# A helical minibinder against an abortive infection protein-like domain

The surface covered by this binder was built from helices, with a largely nonpolar center and charged residues at either end. It belonged to the target, an abortive infection protein-like C-terminal domain-containing protein from Hyphomicrobiales, of which the sequence here may be a single domain.

Target sequence: MQTFDADGVHAVWGKAIARRNTDPEGAITVARTLLETVSKRILVETGKSYSEKDDLPKLYSNAAKALNLAPDQHTEEPIKAILGGAMNLVNGIGTLRNRLSDAHGRGGKLPVRPSPRHASLAVNTAGAIATFLVETHLDRQERK

Starting binder, 64 residues: SFSEIMLAPLKLLAKFMARYPKSNIVFEAYKNILEDYKEENDEDSPEVKEAEEILEEVEKRRAQ

This is the structural model for those sequences.
Amino acid sequence: MQTFDADGVHAVWGKAIARRNTDPEGAITVARTLLETVSKRILVETGKSYSEKDDLPKLYSNAAKALNLAPDQHTEEPIKAILGGAMNLVNGIGTLRNRLSDAHGRGGKLPVRPSPRHASLAVNTAGAIATFLVETHLDRQERK
Amino acid sequence: SFSEIMLAPLKLLAKFMARYPKSNIVFEAYKNILEDYKEENDEDSPEVKEAEEILEEVEKRRAQ
Repeated sequence: MQTFDADGVHAVWGKAIARRNTDPEGAITVARTLLETVSKRILVETGKSYSEKDDLPKLYSNAAKALNLAPDQHTEEPIKAILGGAMNLVNGIGTLRNRLSDAHGRGGKLPVRPSPRHASLAVNTAGAIATFLVETHLDRQERK
Repeated sequence: SFSEIMLAPLKLLAKFMARYPKSNIVFEAYKNILEDYKEENDEDSPEVKEAEEILEEVEKRRAQ
């Protein structure tokens, strides 16, 4: 990612959007990688660490916590619900990739492949979440 | 159903647009999900009407 701002996110996200109909799996992979990259960069810039074993939901959760976006950091029920919903959607994106990996295991089942509509939802949701994280992070840096 | 699965992202992105109405990515993502929802649902449904009202309000804020 060339720049760590909304323009940098837009450049990566645009590639995923362009591929969602012709390469749904590739588009989802780019979207997951975008979220992972943003989450890791926020952790580093806020003085936190991550493990190479951390999956997307964990990277996101720790980055969101560093930005005061974790559901348990708020008392307002509508805010907690929104932030919990974001966590669930990030978990769903991560789970989709893991299920494709399990489908290629030795179970004898045919691989489950994402459709363009699955990829469209995943890419649009991931791009929006990534942008929200980056913009929240930059706002907090400017207040320092 | 997949249609019902799309409703949670729409609600989330509406809140993101409220905080960052000039974010092109969030605005375009919301429009994309809404268009996908409309392909599978009645345009007169309460969910579509509500989403289109939100989009119209955000468009006004973006023009400021």

All structures were modeled, and the effects on binding are computed estimates that no experiment has tested.

The binder's first helix lay across target Leu121, Leu89, Ile82, Ala128, Ile129 and Phe132. A loop passed target Glu135 and Asp139, and the second helix ran back from target Trp13 toward Asn124, Ser120 and Arg117. Each variant was made from, and compared with, the best design so far, called the reference. All substitutions were in the binder.

## The loop and its flanking helices

The first variant had tyrosine in place of Phe16, arginine in place of Tyr20 and leucine in place of Asn24. Phe16 had packed against target Ala128, Ile129 and Phe132. Tyr20 had touched target Phe132 and Glu135 and hydrogen-bonded to Asp139, while Asn24 had no steady partner. The variant was a much poorer predicted binder. It could not be placed reliably on the target, leaving no contacts from which to identify a cause.

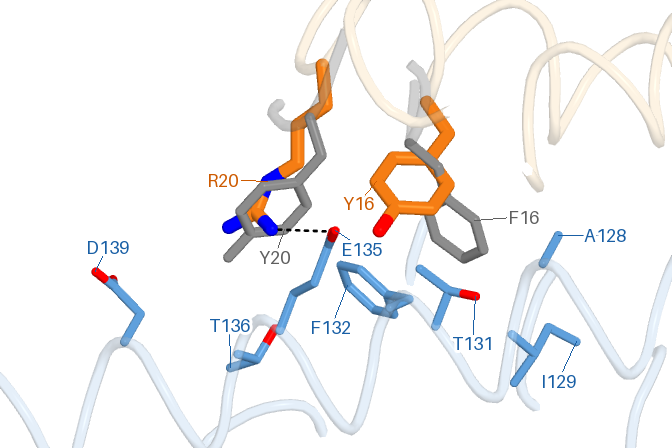
Tyrosine in place of Phe16 and arginine in place of Tyr20 near target Ile129, Phe132 and Asp139, with old side chains gray, new ones orange and target residues blue. These views use one predicted model apiece and draw its polar contacts as dashes; a bond that most other predictions lack is treated as absent in the text.

Next came alanine in place of Glu28, a second-helix residue that only grazed target Trp13 and Asn124. The substitution was predicted to boost binding, and this variant became the reference. Alanine grazed the same residues, so the contacts offered no explanation. Its preference for helices, or the removal of an unpaired charge, may have helped.

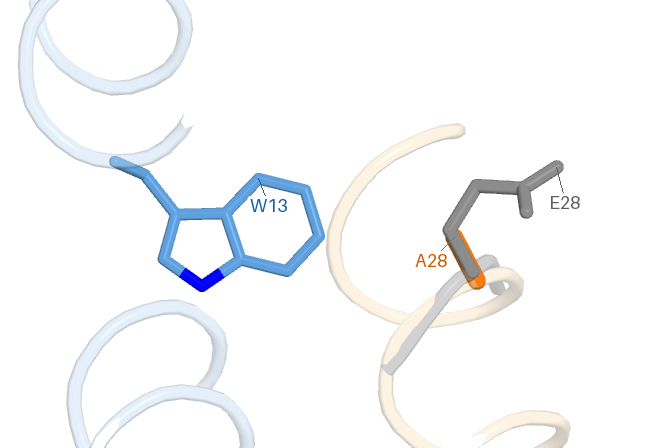
Alanine in place of Glu28, beside target Trp13.

Tyrosine in place of Phe16 was then paired with aspartate in place of Glu40. Phe16 lay on the nonpolar center, and Glu40 formed a salt bridge with target Arg117. The pair was predicted to destabilize the complex greatly. Asp40 kept the bridge, and Tyr16 hydrogen-bonded to target Glu135 and the backbone of Thr131, but its ring left Ala128 and Ile129. Binder Arg19 also lost target Phe132, and binder Tyr20 lost target Asp139. The new hydrogen bonds apparently did not repay these losses.

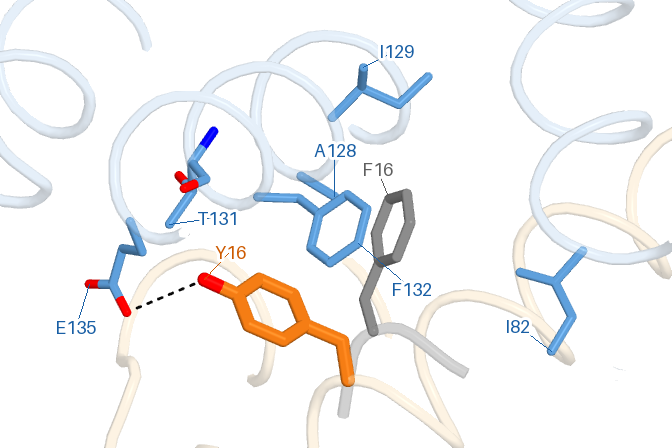
Tyrosine in place of Phe16, among target Ala128, Ile129, Thr131, Phe132 and Glu135.

Another variant combined arginine in place of Tyr20 with valine in place of Ile25. Tyr20 had hydrogen-bonded to target Asp139 and the backbone of Thr136, and Ile25 had packed against target Val9, His10, Trp13 and Thr131. Predicted binding fell sharply. The binder shifted, and neither new residue held a steady contact. Valine, shorter by one carbon, may have filled the site too poorly, though its effect was not isolated.

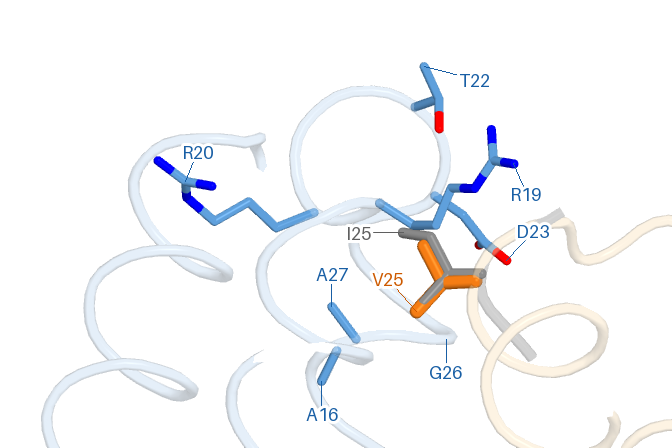
Valine in place of Ile25 in superimposed models, with target Ala16, Arg19, Arg20 and Asp23.

## Both helices around target Leu121

Leucine in place of Ile33 came with serine in place of Asp36. Ile33 had rested on target Leu121 and Asn124, and Asp36 had hydrogen-bonded to target Ser120. This variant was a far poorer predicted binder, with no dependable placement. Either the altered branching at position 33 or the loss of the carboxylate could have been responsible.

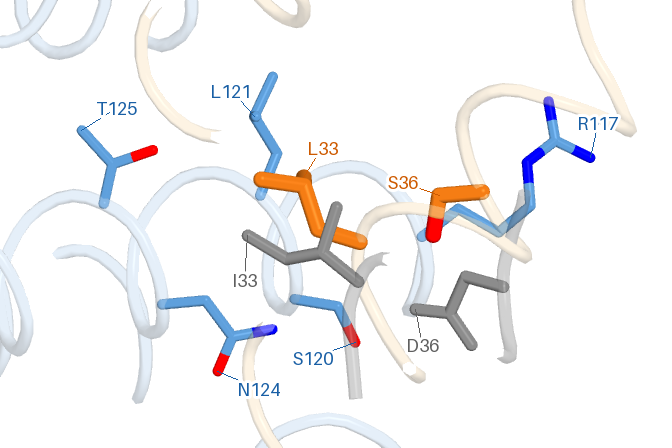
Leucine in place of Ile33 and serine in place of Asp36, near target Ser120, Leu121 and Asn124.

The next variant carried tyrosine in place of Phe2, glutamine in place of Arg19 and isoleucine in place of Asp36. Phe2 had covered target Arg117, His118 and Leu121, Arg19 had leaned on target Phe132, and Asp36 had bonded to target Ser120. Together the substitutions were predicted to diminish binding severely, and the binder's position became uncertain. Isoleucine could not supply the side-chain hydrogen bond, but the other changes may have mattered as much.

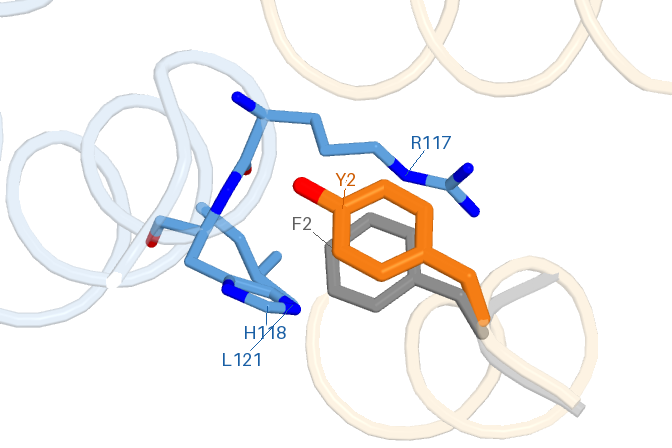
Tyrosine in place of Phe2 in superimposed models, with target Arg117, His118 and Leu121.

Proline in place of Phe2 was tried with methionine in place of Leu12, which had packed against target Ile82 and Ile129. The complex was predicted to be much less stable, and no convincing arrangement emerged. Proline lacked the broad ring that had covered target Leu121 and its neighbors, and flexible methionine may have fitted less snugly than leucine.

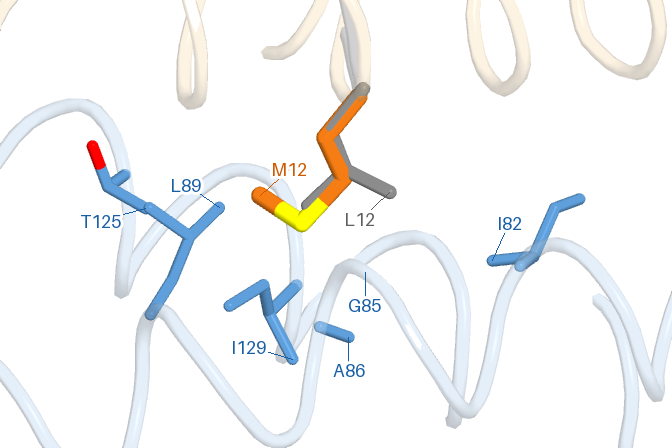
Methionine in place of Leu12 in superimposed models, near target Ile82, Ala86, Leu89 and Ile129.

## The first helix and the nonpolar center

Tyrosine in place of Phe16, the ring on target Ala128, Ile129 and Phe132, was then tested alone. It made a much poorer predicted binder. Tyr16 retained only Phe132, and binder Arg19 and Tyr20 again lost target Phe132 and Asp139, respectively. With these particular neighbors, the added hydroxyl seemed to unseat the ring and disturb the loop. This could also account for the earlier result with Asp40.

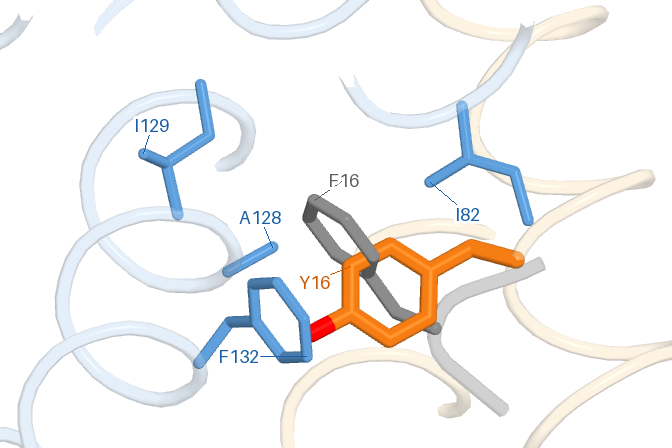
Tyrosine in place of Phe16, with target Ile82, Ala128, Ile129 and Phe132.

A further variant had alanine in place of Leu12, threonine in place of Ile33 and asparagine in place of Glu40. The old residues had touched target Ile82 and Ile129, Leu121 and Asn124, and Arg117, respectively. The set was predicted to destabilize the complex heavily, and the model settled on no trustworthy position. Shrinking two nonpolar side chains while removing a salt bridge probably weakened several sites at once.

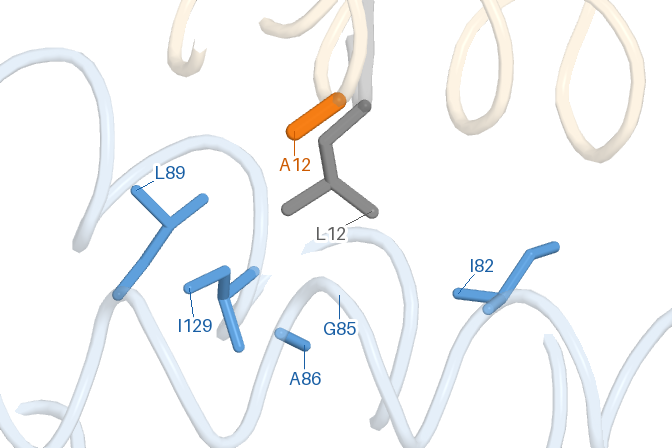
Alanine in place of Leu12 in superimposed models, near target Ile82, Ala86, Leu89 and Ile129.

Glutamate in place of Ile5 accompanied alanine in place of Lys15. Ile5 had merely brushed target Leu121, and Lys15 had packed against target Ile82. The variant was a better predicted binder and became the reference, now carrying Glu5, Ala15 and Ala28. Both new residues kept their predecessors' contacts, while binder Leu12 lost target Ile82 and lay against Ala86, Leu89 and Ile129. Glutamate may have suited an exposed position, and alanine a nonpolar neighbor, but their contributions could not be separated.

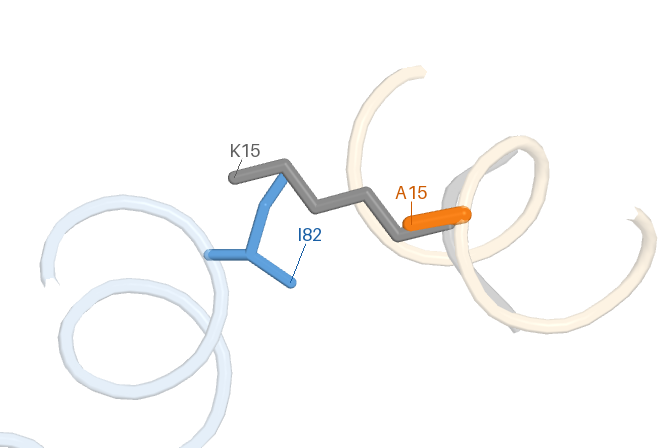
Alanine in place of Lys15, beside target Ile82.

Tyrosine in place of Leu12 followed, together with glutamate in place of Arg19. Leu12 occupied the nonpolar site just described. Arg19 touched target Phe132 and paired with Asp139, although it also lay near the like charge of target Arg143. Predicted binding was greatly diminished, and the binder had no reliable placement. Tyrosine may have crowded its site, and glutamate would have faced another negative charge at target Asp139.

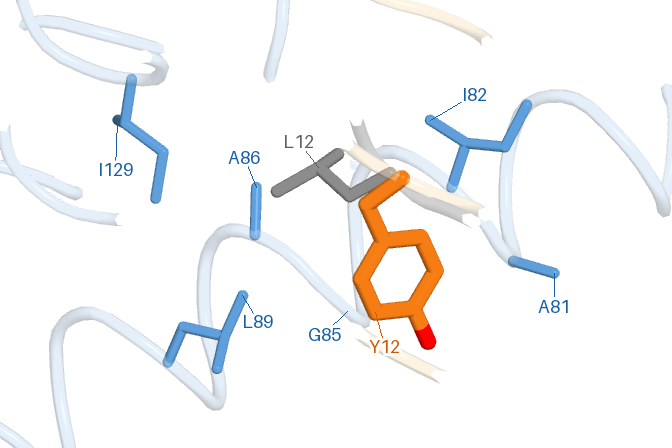
Tyrosine in place of Leu12, among target Ile82, Gly85, Ala86, Leu89 and Ile129.

Leucine in place of Phe16 was combined with glutamine in place of Ile25, altering the ring on target Ala128, Ile129 and Phe132 and the side chain on target Val9, His10, Trp13, Gly127 and Thr131. The result was a far poorer predicted binder. It sat differently, with Leu16 on target Ala128, Thr131 and Phe132, and Gln25 on Trp13 alone. Although the first helix traded some contacts for others, losing both the ring and the nonpolar character of position 25 probably loosened the fit.

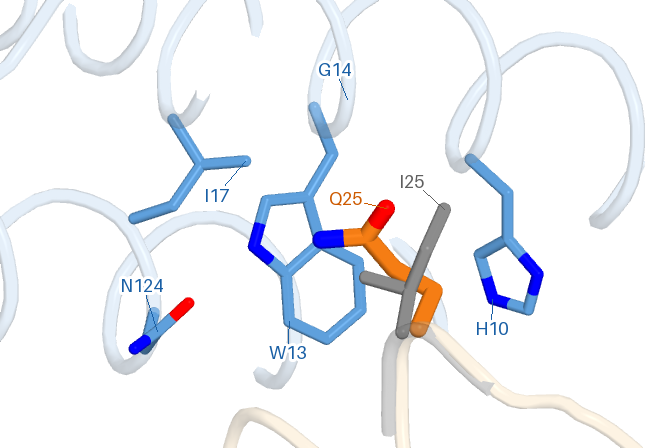
Glutamine in place of Ile25 in superimposed models, near target His10, Trp13, Ile17 and Asn124.

## The charged ends and the center between them

Histidine in place of Phe2 and alanine in place of Glu40 changed two residues that met target Arg117, one by packing and the other also through a salt bridge. They were predicted to destabilize the complex substantially. His2 kept target Arg117 but lost His118 and Leu121, Ala40 scarcely reached Arg117, and binder Met6 came off target Leu121. This end seemed to depend on nonpolar cover, charge pairing or both.

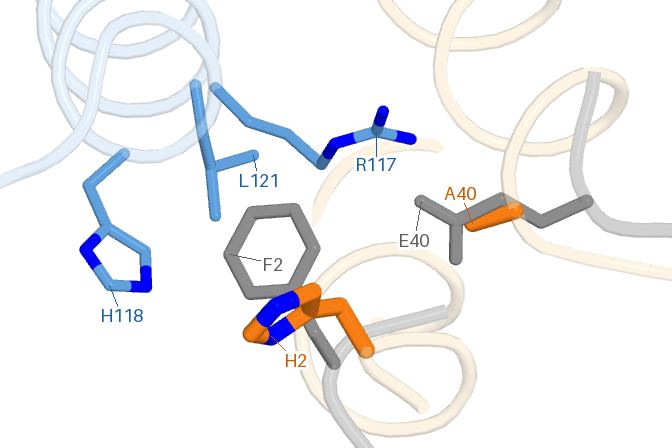
Histidine in place of Phe2 and alanine in place of Glu40, with target Arg117, His118 and Leu121.

At the opposite end, arginine in place of Tyr20 was tested alone. Tyr20 had packed against target Phe132, Glu135 and Asp139, hydrogen-bonding to Asp139 and the backbone of Glu135. Predicted binding was essentially unchanged, and the reference stood. Arg20 kept the packing on Phe132 and Glu135 and took over the Asp139 salt bridge from binder Arg19, which no longer lay near target Arg143. Binder Ser23 gained a hydrogen bond to target Glu135. The exchange appeared even, suggesting that the earlier losses involving Arg20 depended on the accompanying substitutions.

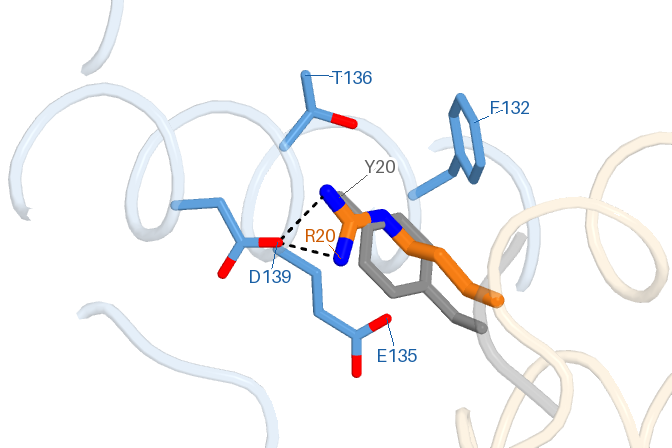
Arginine in place of Tyr20, with target Phe132, Glu135, Thr136 and Asp139.

Leucine in place of Pro9 came with asparagine in place of Leu13. Pro9 had touched target Leu89 and Leu121, and Leu13 had covered target Ala128. The pair was predicted to diminish binding markedly. The binder moved, putting Leu9 on target Leu89 and Thr125, while Asn13 only skimmed Trp13 and Ala128. Binder Phe2 lost target Arg117 and His118, and binder Met6 lost target Leu121. Added bulk at position 9 or polarity at position 13 may have displaced the helix.

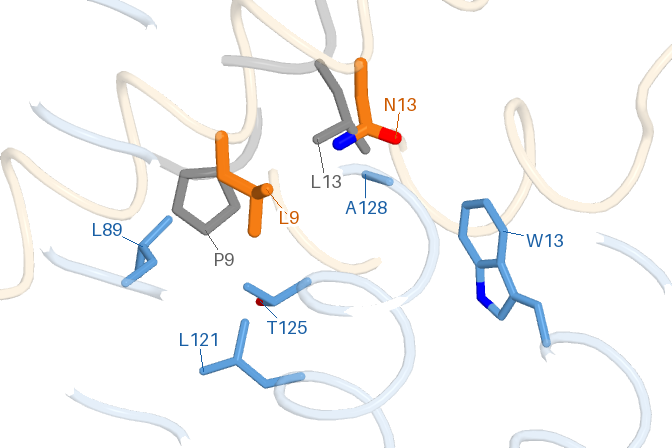
Leucine in place of Pro9 and asparagine in place of Leu13, near target Leu89, Leu121, Thr125 and Ala128.

Tyrosine in place of Phe2, isoleucine in place of Leu12 and lysine in place of Phe16 altered residues that had packed along the target from Leu121 through Leu89 to Phe132. This was a much poorer predicted binder, and its placement was unresolved. Burying a lysine against target Ala128 and Ile129 was a plausible cause, though not one tested separately.

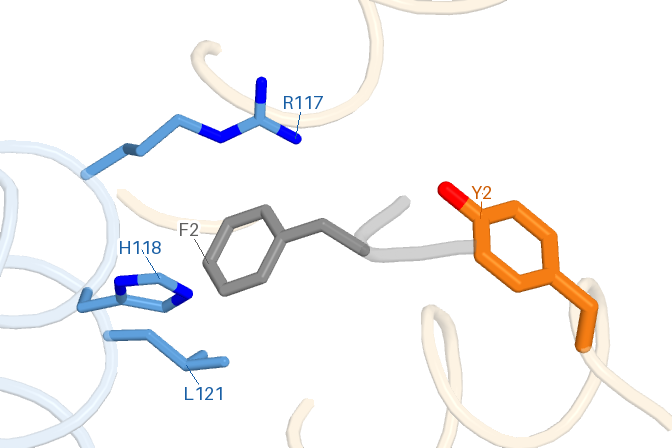
Tyrosine in place of Phe2 in superimposed models, beside target Arg117, His118 and Leu121.

Isoleucine in place of Leu13 was joined by tyrosine in place of Phe16 and arginine in place of Tyr20. The old residues had formed a run of contacts from target Ala128 and Ile129 past Phe132 to Asp139. The combination was predicted to stabilize the complex and became the reference. Ile13 stayed on target Ala128, and Tyr16 now held Ala128, Ile129 and Phe132. Arg20 paired with target Asp139, and binder Ser23 bonded to target Glu135. Since Tyr16 and Arg20 had fared badly alongside Leu13 and Leu24, Ile13 may have helped seat the ring. That comparison also involved other differences, however, so no single substitution could be credited.

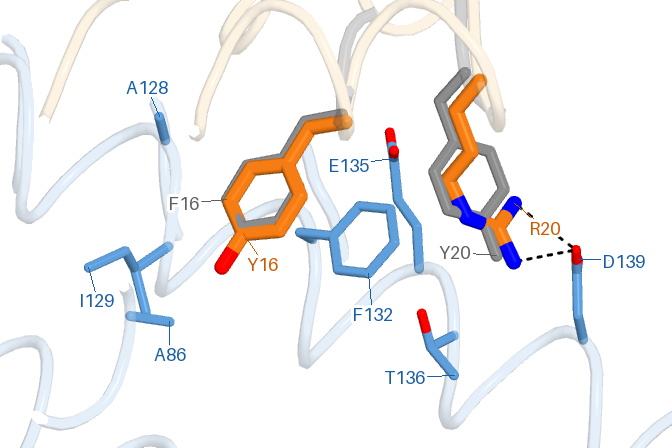
Arginine in place of Tyr20 and tyrosine in place of Phe16, with target Ala128, Ile129, Phe132, Glu135 and Asp139.

## The whole interface

That variant was the best overall, a far better predicted binder than the starting design, with a confidently modeled interface. It carried Glu5, Ile13, Ala15, Tyr16, Arg20 and Ala28.

Final binder: SFSEEMLAPLKLIAAYMARRPKSNIVFAAYKNILEDYKEENDEDSPEVKEAEEILEEVEKRRAQ

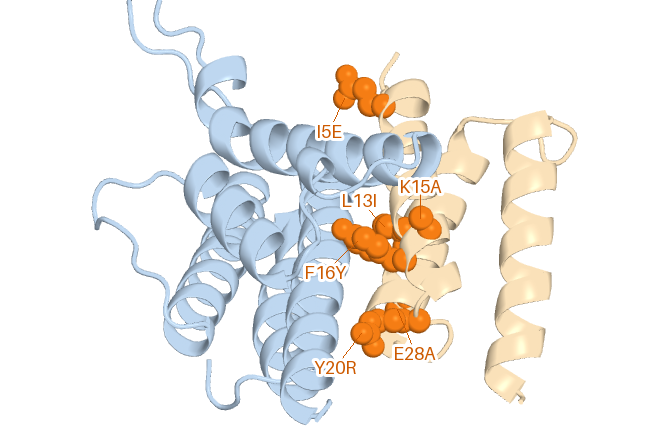
The final complex, with the target pale blue, the binder pale orange and side chains that differ from the start as orange spheres.

The predictions favored continuous nonpolar cover of the target's center. Binder Phe2, Met6, Pro9 and Ile33 surrounded target Leu121, binder Leu12 lay on target Ala86, Leu89 and Ile129, and leucine or isoleucine at position 13 covered target Ala128. Position 16 was best served by an aromatic ring, with tyrosine favored only in the company of Ile13 and Arg20. Binder Ile25 supplied a branched nonpolar side chain for target Val9, His10 and Trp13.

Around this center, the predictions favored complementary polar groups: binder Glu40 for target Arg117, Asp36 for target Ser120, Asn32 for target Asn124, and arginine or tyrosine at position 20 for target Asp139. The periphery accepted glutamate at position 5 and alanine at positions 15 and 28. They argued against shrinking the main packing residues, putting charges or amides in their place, or removing the acids at positions 36 and 40, although those warnings all came from variants with several substitutions.